Engineer: Which surface of the target, a thioredoxin family protein from Actinomycetes, does this nanobody cover?

Target: MVQVLVLYFASCPNWPEAGRRVRHALDQVGHPETAVTFVPVETDAEAAALGLRGSPTITVDGEDLFPAVLPPAGLSCRIYPTTSGPAGVPDLPDLIAALRERARR

Starting nanobody: EVQLVESGGGLVQTGDSLRLSCAASGSTIDSNITAWFRQAPGKQRELVARVTPSGRINYADFAKVRFTISRDTAKQTVYLQMSSLRPEDTAVYYCAVFDGGKLYWGQGTQVTVSS

Modelled complex:
Amino acid sequence: MVQVLVLYFASCPNWPEAGRRVRHALDQVGHPETAVTFVPVETDAEAAALGLRGSPTITVDGEDLFPAVLPPAGLSCRIYPTTSGPAGVPDLPDLIAALRERARR
Amino acid sequence: EVQLVESGGGLVQTGDSLRLSCAASGSTIDSNITAWFRQAPGKQRELVARVTPSGRINYADFAKVRFTISRDTAKQTVYLQMSSLRPEDTAVYYCAVFDGGKLYWGQGTQVTVSS
């Protein structure tokens, strides 16, 4: 069973939009049954233990969905490089592609 | 294999108290973040309370006054003491352990609060 987590720090504003896009991407790739679990992270110690590498962090089965751009663990607001420029959440096409690539493994 | 078994749920009235228990095996609660989540019908599963290995506790805003998470590391058991229960607390309550980058869940225990 695939586990999808959105790890977030509440002071960074992008986690609700990240969750919506991840839900949308999962539906488009044919996994409406896969839940998106939101995990709040409050301290640097928790960030290290839970694997928050800037908020939001999206993991699939415990692995960061975007490993090529991993910032250090921490309570920072994460920046994703996208084809439309730096953004606080991945674009929907990038999420779909990443989820499809993950499923082929 | 990590196994979590919740118990203590049931049907209660508004204003009542319940204590939920979660027996853990295959992962130690003193080495991993442990938590209670809940899921009401048609809603997302949401954090209720969490405790770190060092004993630092975190509560959701709705739980901060009325709920208390605790643990007994000798028994490998995590508790959620719920008081002043309200109909909106009706949900399946899940114990969770965060180990190796994954959340492990129990089967859940139903809490139903009637008005």

Analyst: It covers a patch of strands, a helix and nearby loops. All structures and outcomes here are computed, not measured. Numbering is sequential along each chain, not by an antibody scheme.

The binder's I33 and F98 rest on target L50 in the helix, and its R50 pairs with target E46. CDR3 reaches target Q3, L5 and D61, while framework residues Q44, L47 and W105 meet target F38, P40 and T37, respectively.

Engineer: What does I33→V/L103→Y do to the binder?

Analyst: It is predicted to destabilize the complex greatly. Originally, I33 in CDR1 touches target L50, while L103 in CDR3 lies against target L5 and hydrogen-bonds through its backbone to target Q3. Valine shortens one side chain and tyrosine enlarges the other, but the variant cannot be placed reliably, so the cause is unclear.

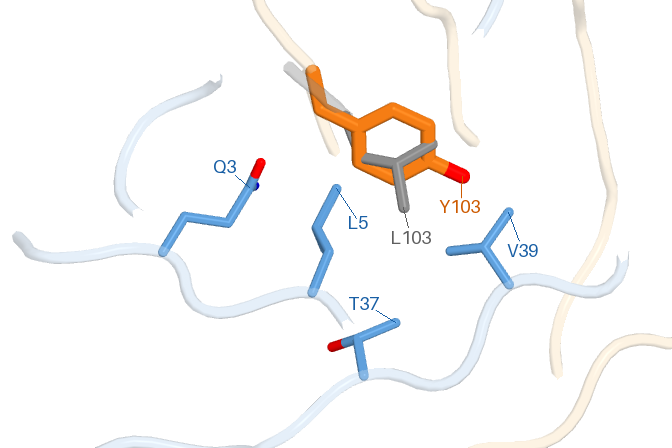
L103→Y is overlaid on the earlier pose near target Q3 and L5, with the old side chain gray, the new one orange and target residues blue. In every panel, a dashed line is a polar contact in that particular model; only those that persist from model to model count as bonds in the text.

Engineer: And F98→V/G101→M, both in CDR3?

Analyst: That pair is predicted to be strongly deleterious, and no dependable binding mode emerges. Valine may not reach target L50 as the F98 ring does. Methionine also adds bulk where G101 only grazes target L5 and G62.

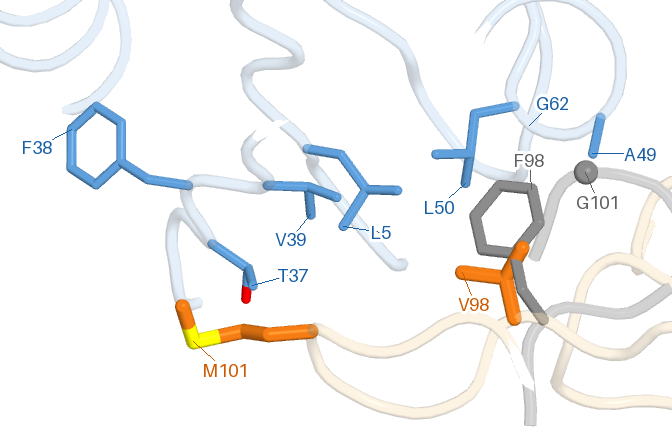
F98→V/G101→M is shown with target L5, V39, L50 and G62.

Engineer: How does T52→R/R56→Y/F98→Y fare?

Analyst: A large destabilization is predicted. In the starting design, CDR2's T52 skims target E46 and its R56 leans on target T43, while F98 covers target L50. Arginine near a glutamate sounds attractive, but the variant's placement is too uncertain to show any pairing.

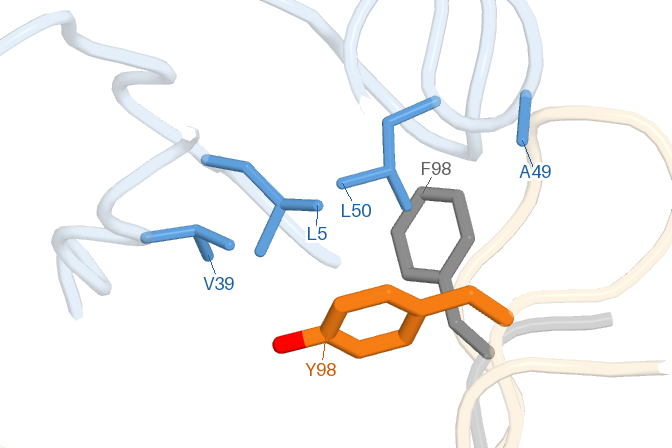
F98→Y appears beside target V39, A49 and L50.

Engineer: What about R56→Q/L103→I?

Analyst: This is predicted to be beneficial, and it becomes the running best. I103 keeps the backbone bond to target Q3 and the contact with L5, and now packs against Q3 too. Q56 lets go of target T43, and binder N58 stops packing against target E42. Branched isoleucine may suit this strand surface, though the gain could come from either change.

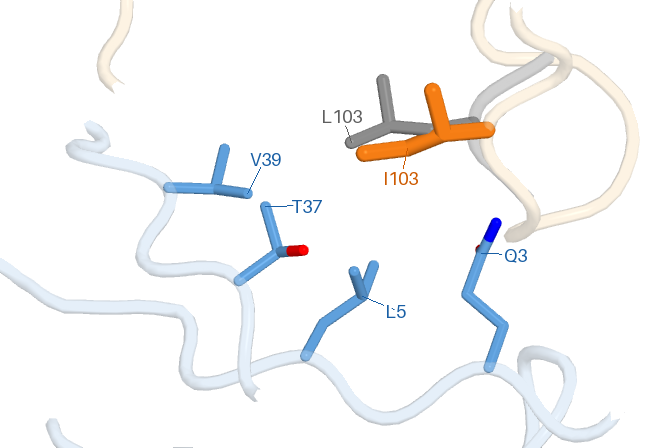
L103→I is drawn with target Q3, L5, T37 and V39.

Engineer: On that background, what comes of R50→I/G101→T/K102→H?

Analyst: The complex is predicted to be far less stable, with no trustworthy geometry. R50 in CDR2 normally forms a salt bridge with target E46 and a hydrogen bond to the backbone of target P40, and isoleucine's side chain can do neither. That is a plausible cause, but G101 near target G62 and K102 against target D61 also change.

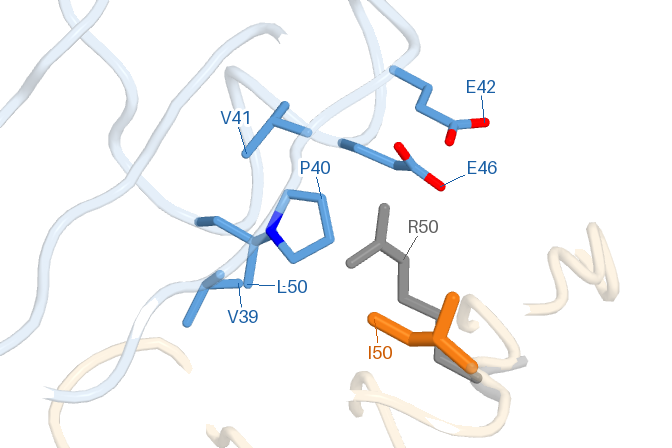
R50→I is laid onto the earlier pose near target P40 and E46.

Engineer: Suppose the changes are I33→W/G101→Q.

Analyst: They are predicted to be highly deleterious. Tryptophan is much larger than the isoleucine resting on target L50, and glutamine adds a side chain near target L5 and G62. Crowding is possible, although the new contacts are unresolved.

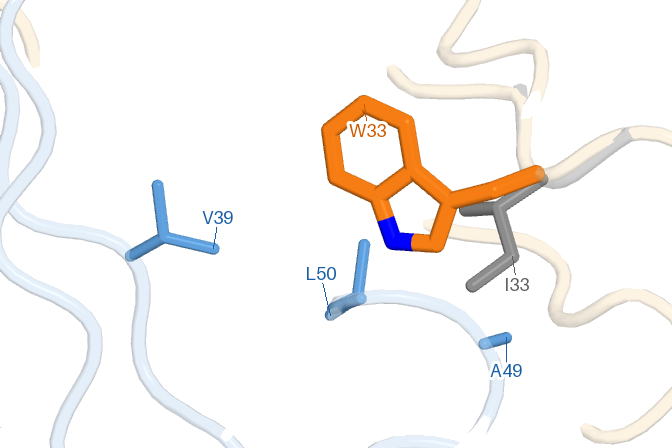
I33→W is superimposed on the earlier pose beside target V39, A49 and L50.

Engineer: Where does N58→V/F98→R/G101→S land?

Analyst: Far below the running best in predicted stability. Valine lacks the amide of N58, which hydrogen-bonds to target E42, and arginine brings charge to where F98 covers the nonpolar target V39 and L50. Either could hurt, as could losing the glycine, and there is no reliable pose to decide.

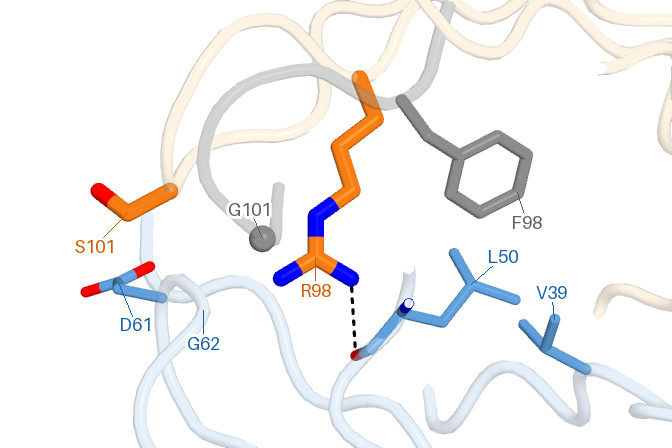
F98→R/G101→S is shown near target V39, L50, D61 and G62.

Engineer: What is the outcome for I33→T/F98→L?

Analyst: It is predicted to destabilize the complex severely, leaving the binder's position uncertain. Both original residues touch target L50. A smaller, more polar threonine and a leucine in place of a ring may cover that hydrophobic spot poorly.

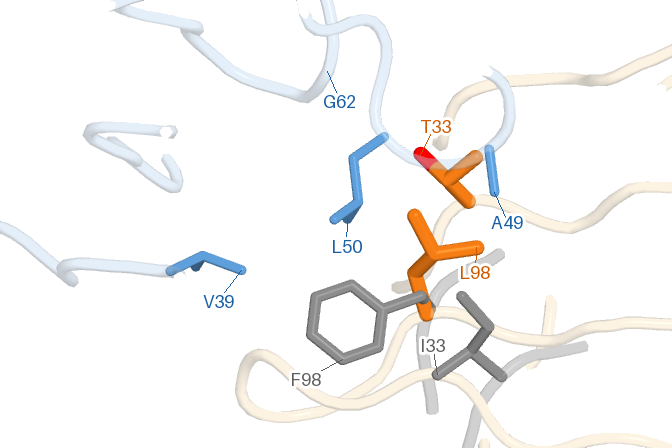
I33→T/F98→L appears with target V39, A49 and L50.

Engineer: And N58→P/G101→S/I103→E?

Analyst: The predicted effect is strongly deleterious, and no clear arrangement results. Proline constrains the backbone and replaces the asparagine bonded to target E42. Glutamate puts a charge where I103 meets the hydrophobic target L5. Both are plausible costs, inseparable here from the serine's effect.

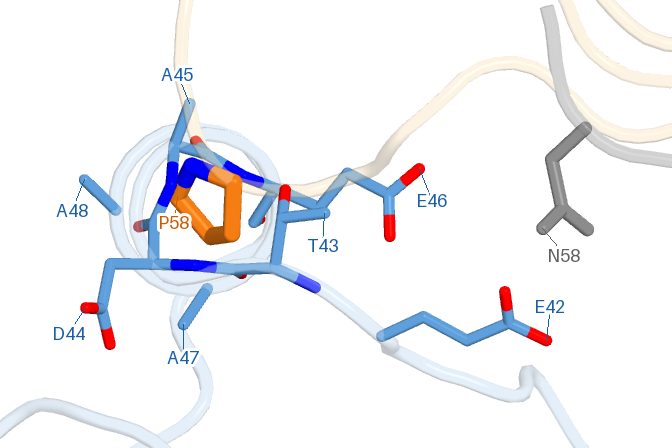
N58→P is overlaid on the earlier pose near target E42, T43 and E46.

Engineer: How about R50→H/G101→T?

Analyst: This too is predicted to be very destabilizing. Histidine is shorter than arginine and mostly uncharged, so it probably cannot keep the links to target E46 and P40. With no settled pose, threonine near target L5 and G62 remains a suspect as well.

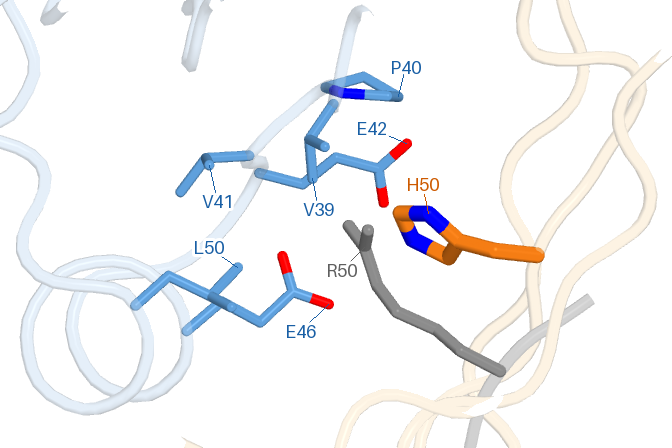
R50→H is drawn beside target P40, E42 and E46.

Engineer: What happens with I29→V/N58→H?

Analyst: It is predicted to stabilize the complex, and both changes carry forward. H58 keeps the hydrogen bond to target E42 and adds packing against it, as a polar ring can. Binder position 29 has no lasting target contact before or after, and I103 loses its packing against target Q3. The contacts point toward histidine, but its effect is not isolated.

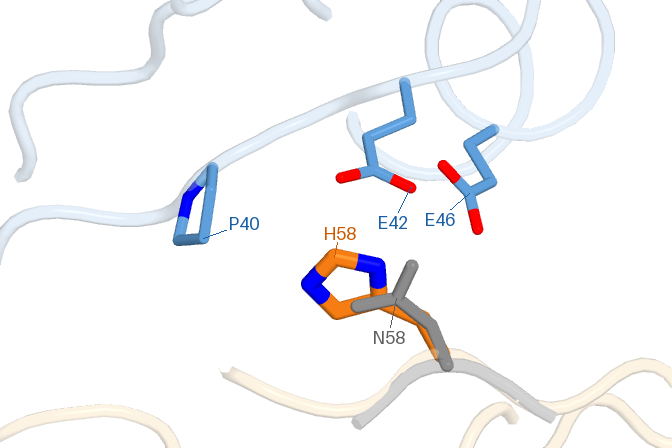
N58→H is shown with target P40, E42 and E46.

Engineer: What does F98→Y/G100→S give?

Analyst: It is predicted to be deleterious, so the running best stands. Y98 covers target V39 and L50 as phenylalanine does, while S100 loses glycine's faint touch on target G62. These small differences do not explain the decline.

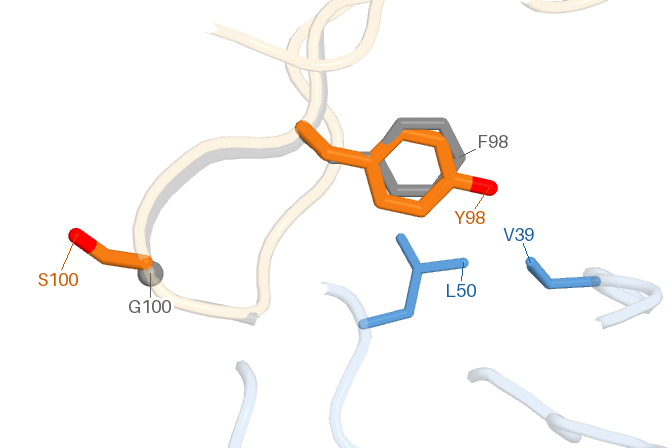
The F98→Y/G100→S variant is shown near target V39 and L50.

Engineer: And R50→Y/G101→S/I103→R?

Analyst: A steep loss of stability is predicted, without a credible pose. Tyrosine cannot supply the charge that pairs with target E46, and arginine replaces a hydrophobic partner of target L5. Serine also displaces the glycine that brushes target Q3, L5 and G62, so no single change can be blamed.

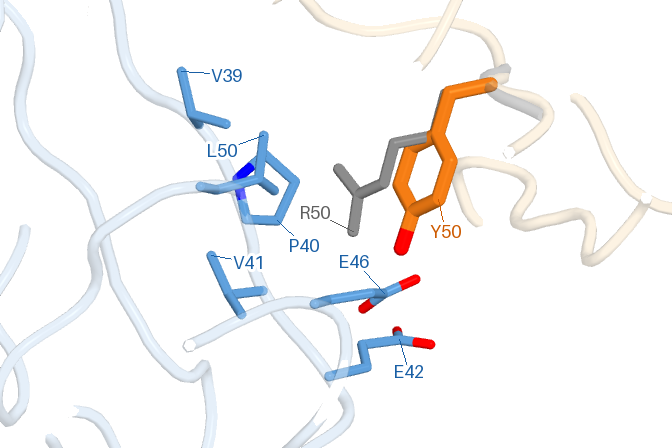
R50→Y is laid onto the earlier pose beside target P40 and E46.

Engineer: How does F98→Y/G101→Y compare?

Analyst: It is predicted to be sharply deleterious. It adds a hydroxyl to the ring on target V39 and L50, and a whole ring where glycine skims target Q3, L5 and G62. The loop may not accommodate this, but its new placement is undetermined.

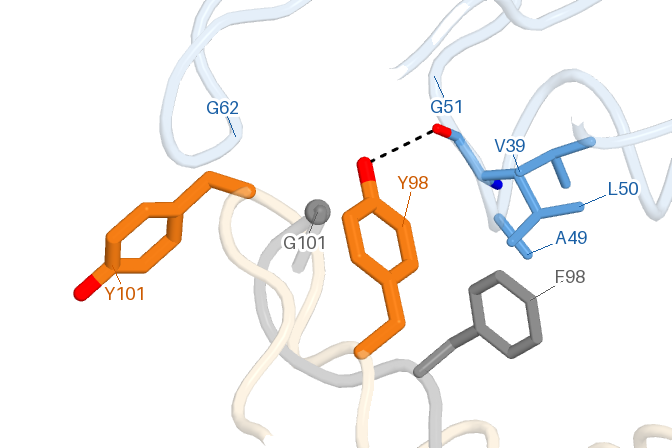
F98→Y/G101→Y appears with target V39, A49, L50 and G62.

Engineer: What about F98→Y/G100→S/G101→Y?

Analyst: This is predicted to stabilize the complex greatly, and it becomes the running best. The pose shifts. Y101 forms a backbone-to-backbone hydrogen bond with target A49 and lies against L50, G51 and G62. Y98 stays on target V39 and L50, and S100 grazes target A49 instead of G62.

Binder I33 moves from target L50 to A45 and E46. R50 gains packing against target E46 but loses its bond to P40, and H58 loses its bond to target E42.

The changes depend on each other: alongside Y98, either S100 or Y101 is unfavorable without the other. Serine makes little contact, so it may help by shaping the loop to bring position 101 against the helix end. Whether Y98 is needed is untested.

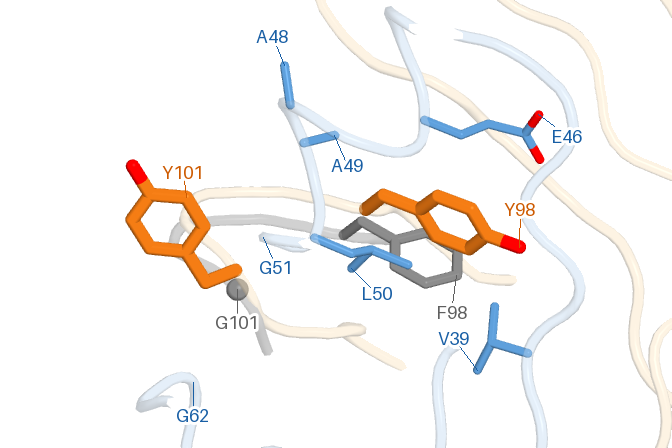
F98→Y/G101→Y is drawn with target V39, A49, L50, G51 and G62.

Engineer: From there, what does Y101→S/K102→L do?

Analyst: It is predicted to be about neutral, and the running best is unchanged. S101 keeps the backbone bond to target A49 and the contacts with L50 and G62, losing G51. L102 touches target D61, as lysine does, and adds G62. Backbone placement may matter more here than the ring or the charge, though the changes could offset each other.

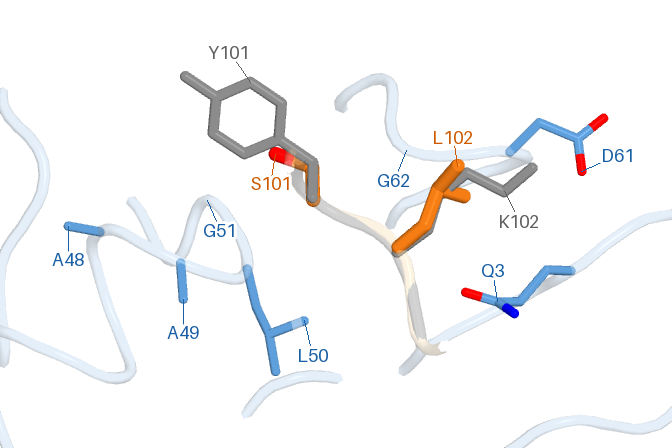
Y101→S/K102→L is shown beside target A49, L50, D61 and G62.

Engineer: Which design is best overall?

Analyst: The one carrying I29→V/R56→Q/N58→H/F98→Y/G100→S/G101→Y/L103→I. Its complex is predicted to be far more stable than the starting one, with a confidently modelled interface.

Final nanobody: EVQLVESGGGLVQTGDSLRLSCAASGSTVDSNITAWFRQAPGKQRELVARVTPSGQIHYADFAKVRFTISRDTAKQTVYLQMSSLRPEDTAVYYCAVYDSYKIYWGQGTQVTVSS

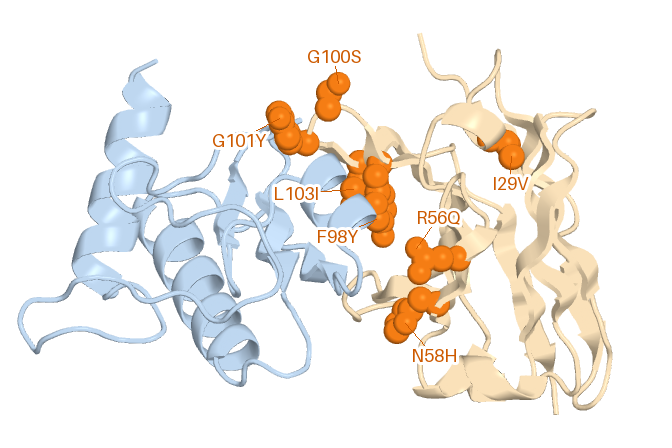
The whole final complex shows the target in pale blue and the binder in pale orange, with side chains that differ from the start as orange spheres.

Engineer: So what does this target want from a binder?

Analyst: The predictions favor an aromatic ring at binder position 98 over target V39 and L50, arginine at 50 paired with target E46, and isoleucine at 33 against the helix. At 103 they favor an aliphatic side chain on target L5, with the backbone bonded to Q3. Framework L47 and W105 cover target P40 and T37, though neither is varied.

In CDR3, they favor S100 together with a residue at 101 whose backbone bonds to target A49. Tyrosine serves there, as does serine when accompanied by L102.

The predictions disfavor variants that replace R50 or I33, remove the ring at 98, put charge or tyrosine at 103, or replace G101 while position 100 remains glycine. Each of those warnings comes from combined changes, so it is a pattern rather than a proven effect of one residue.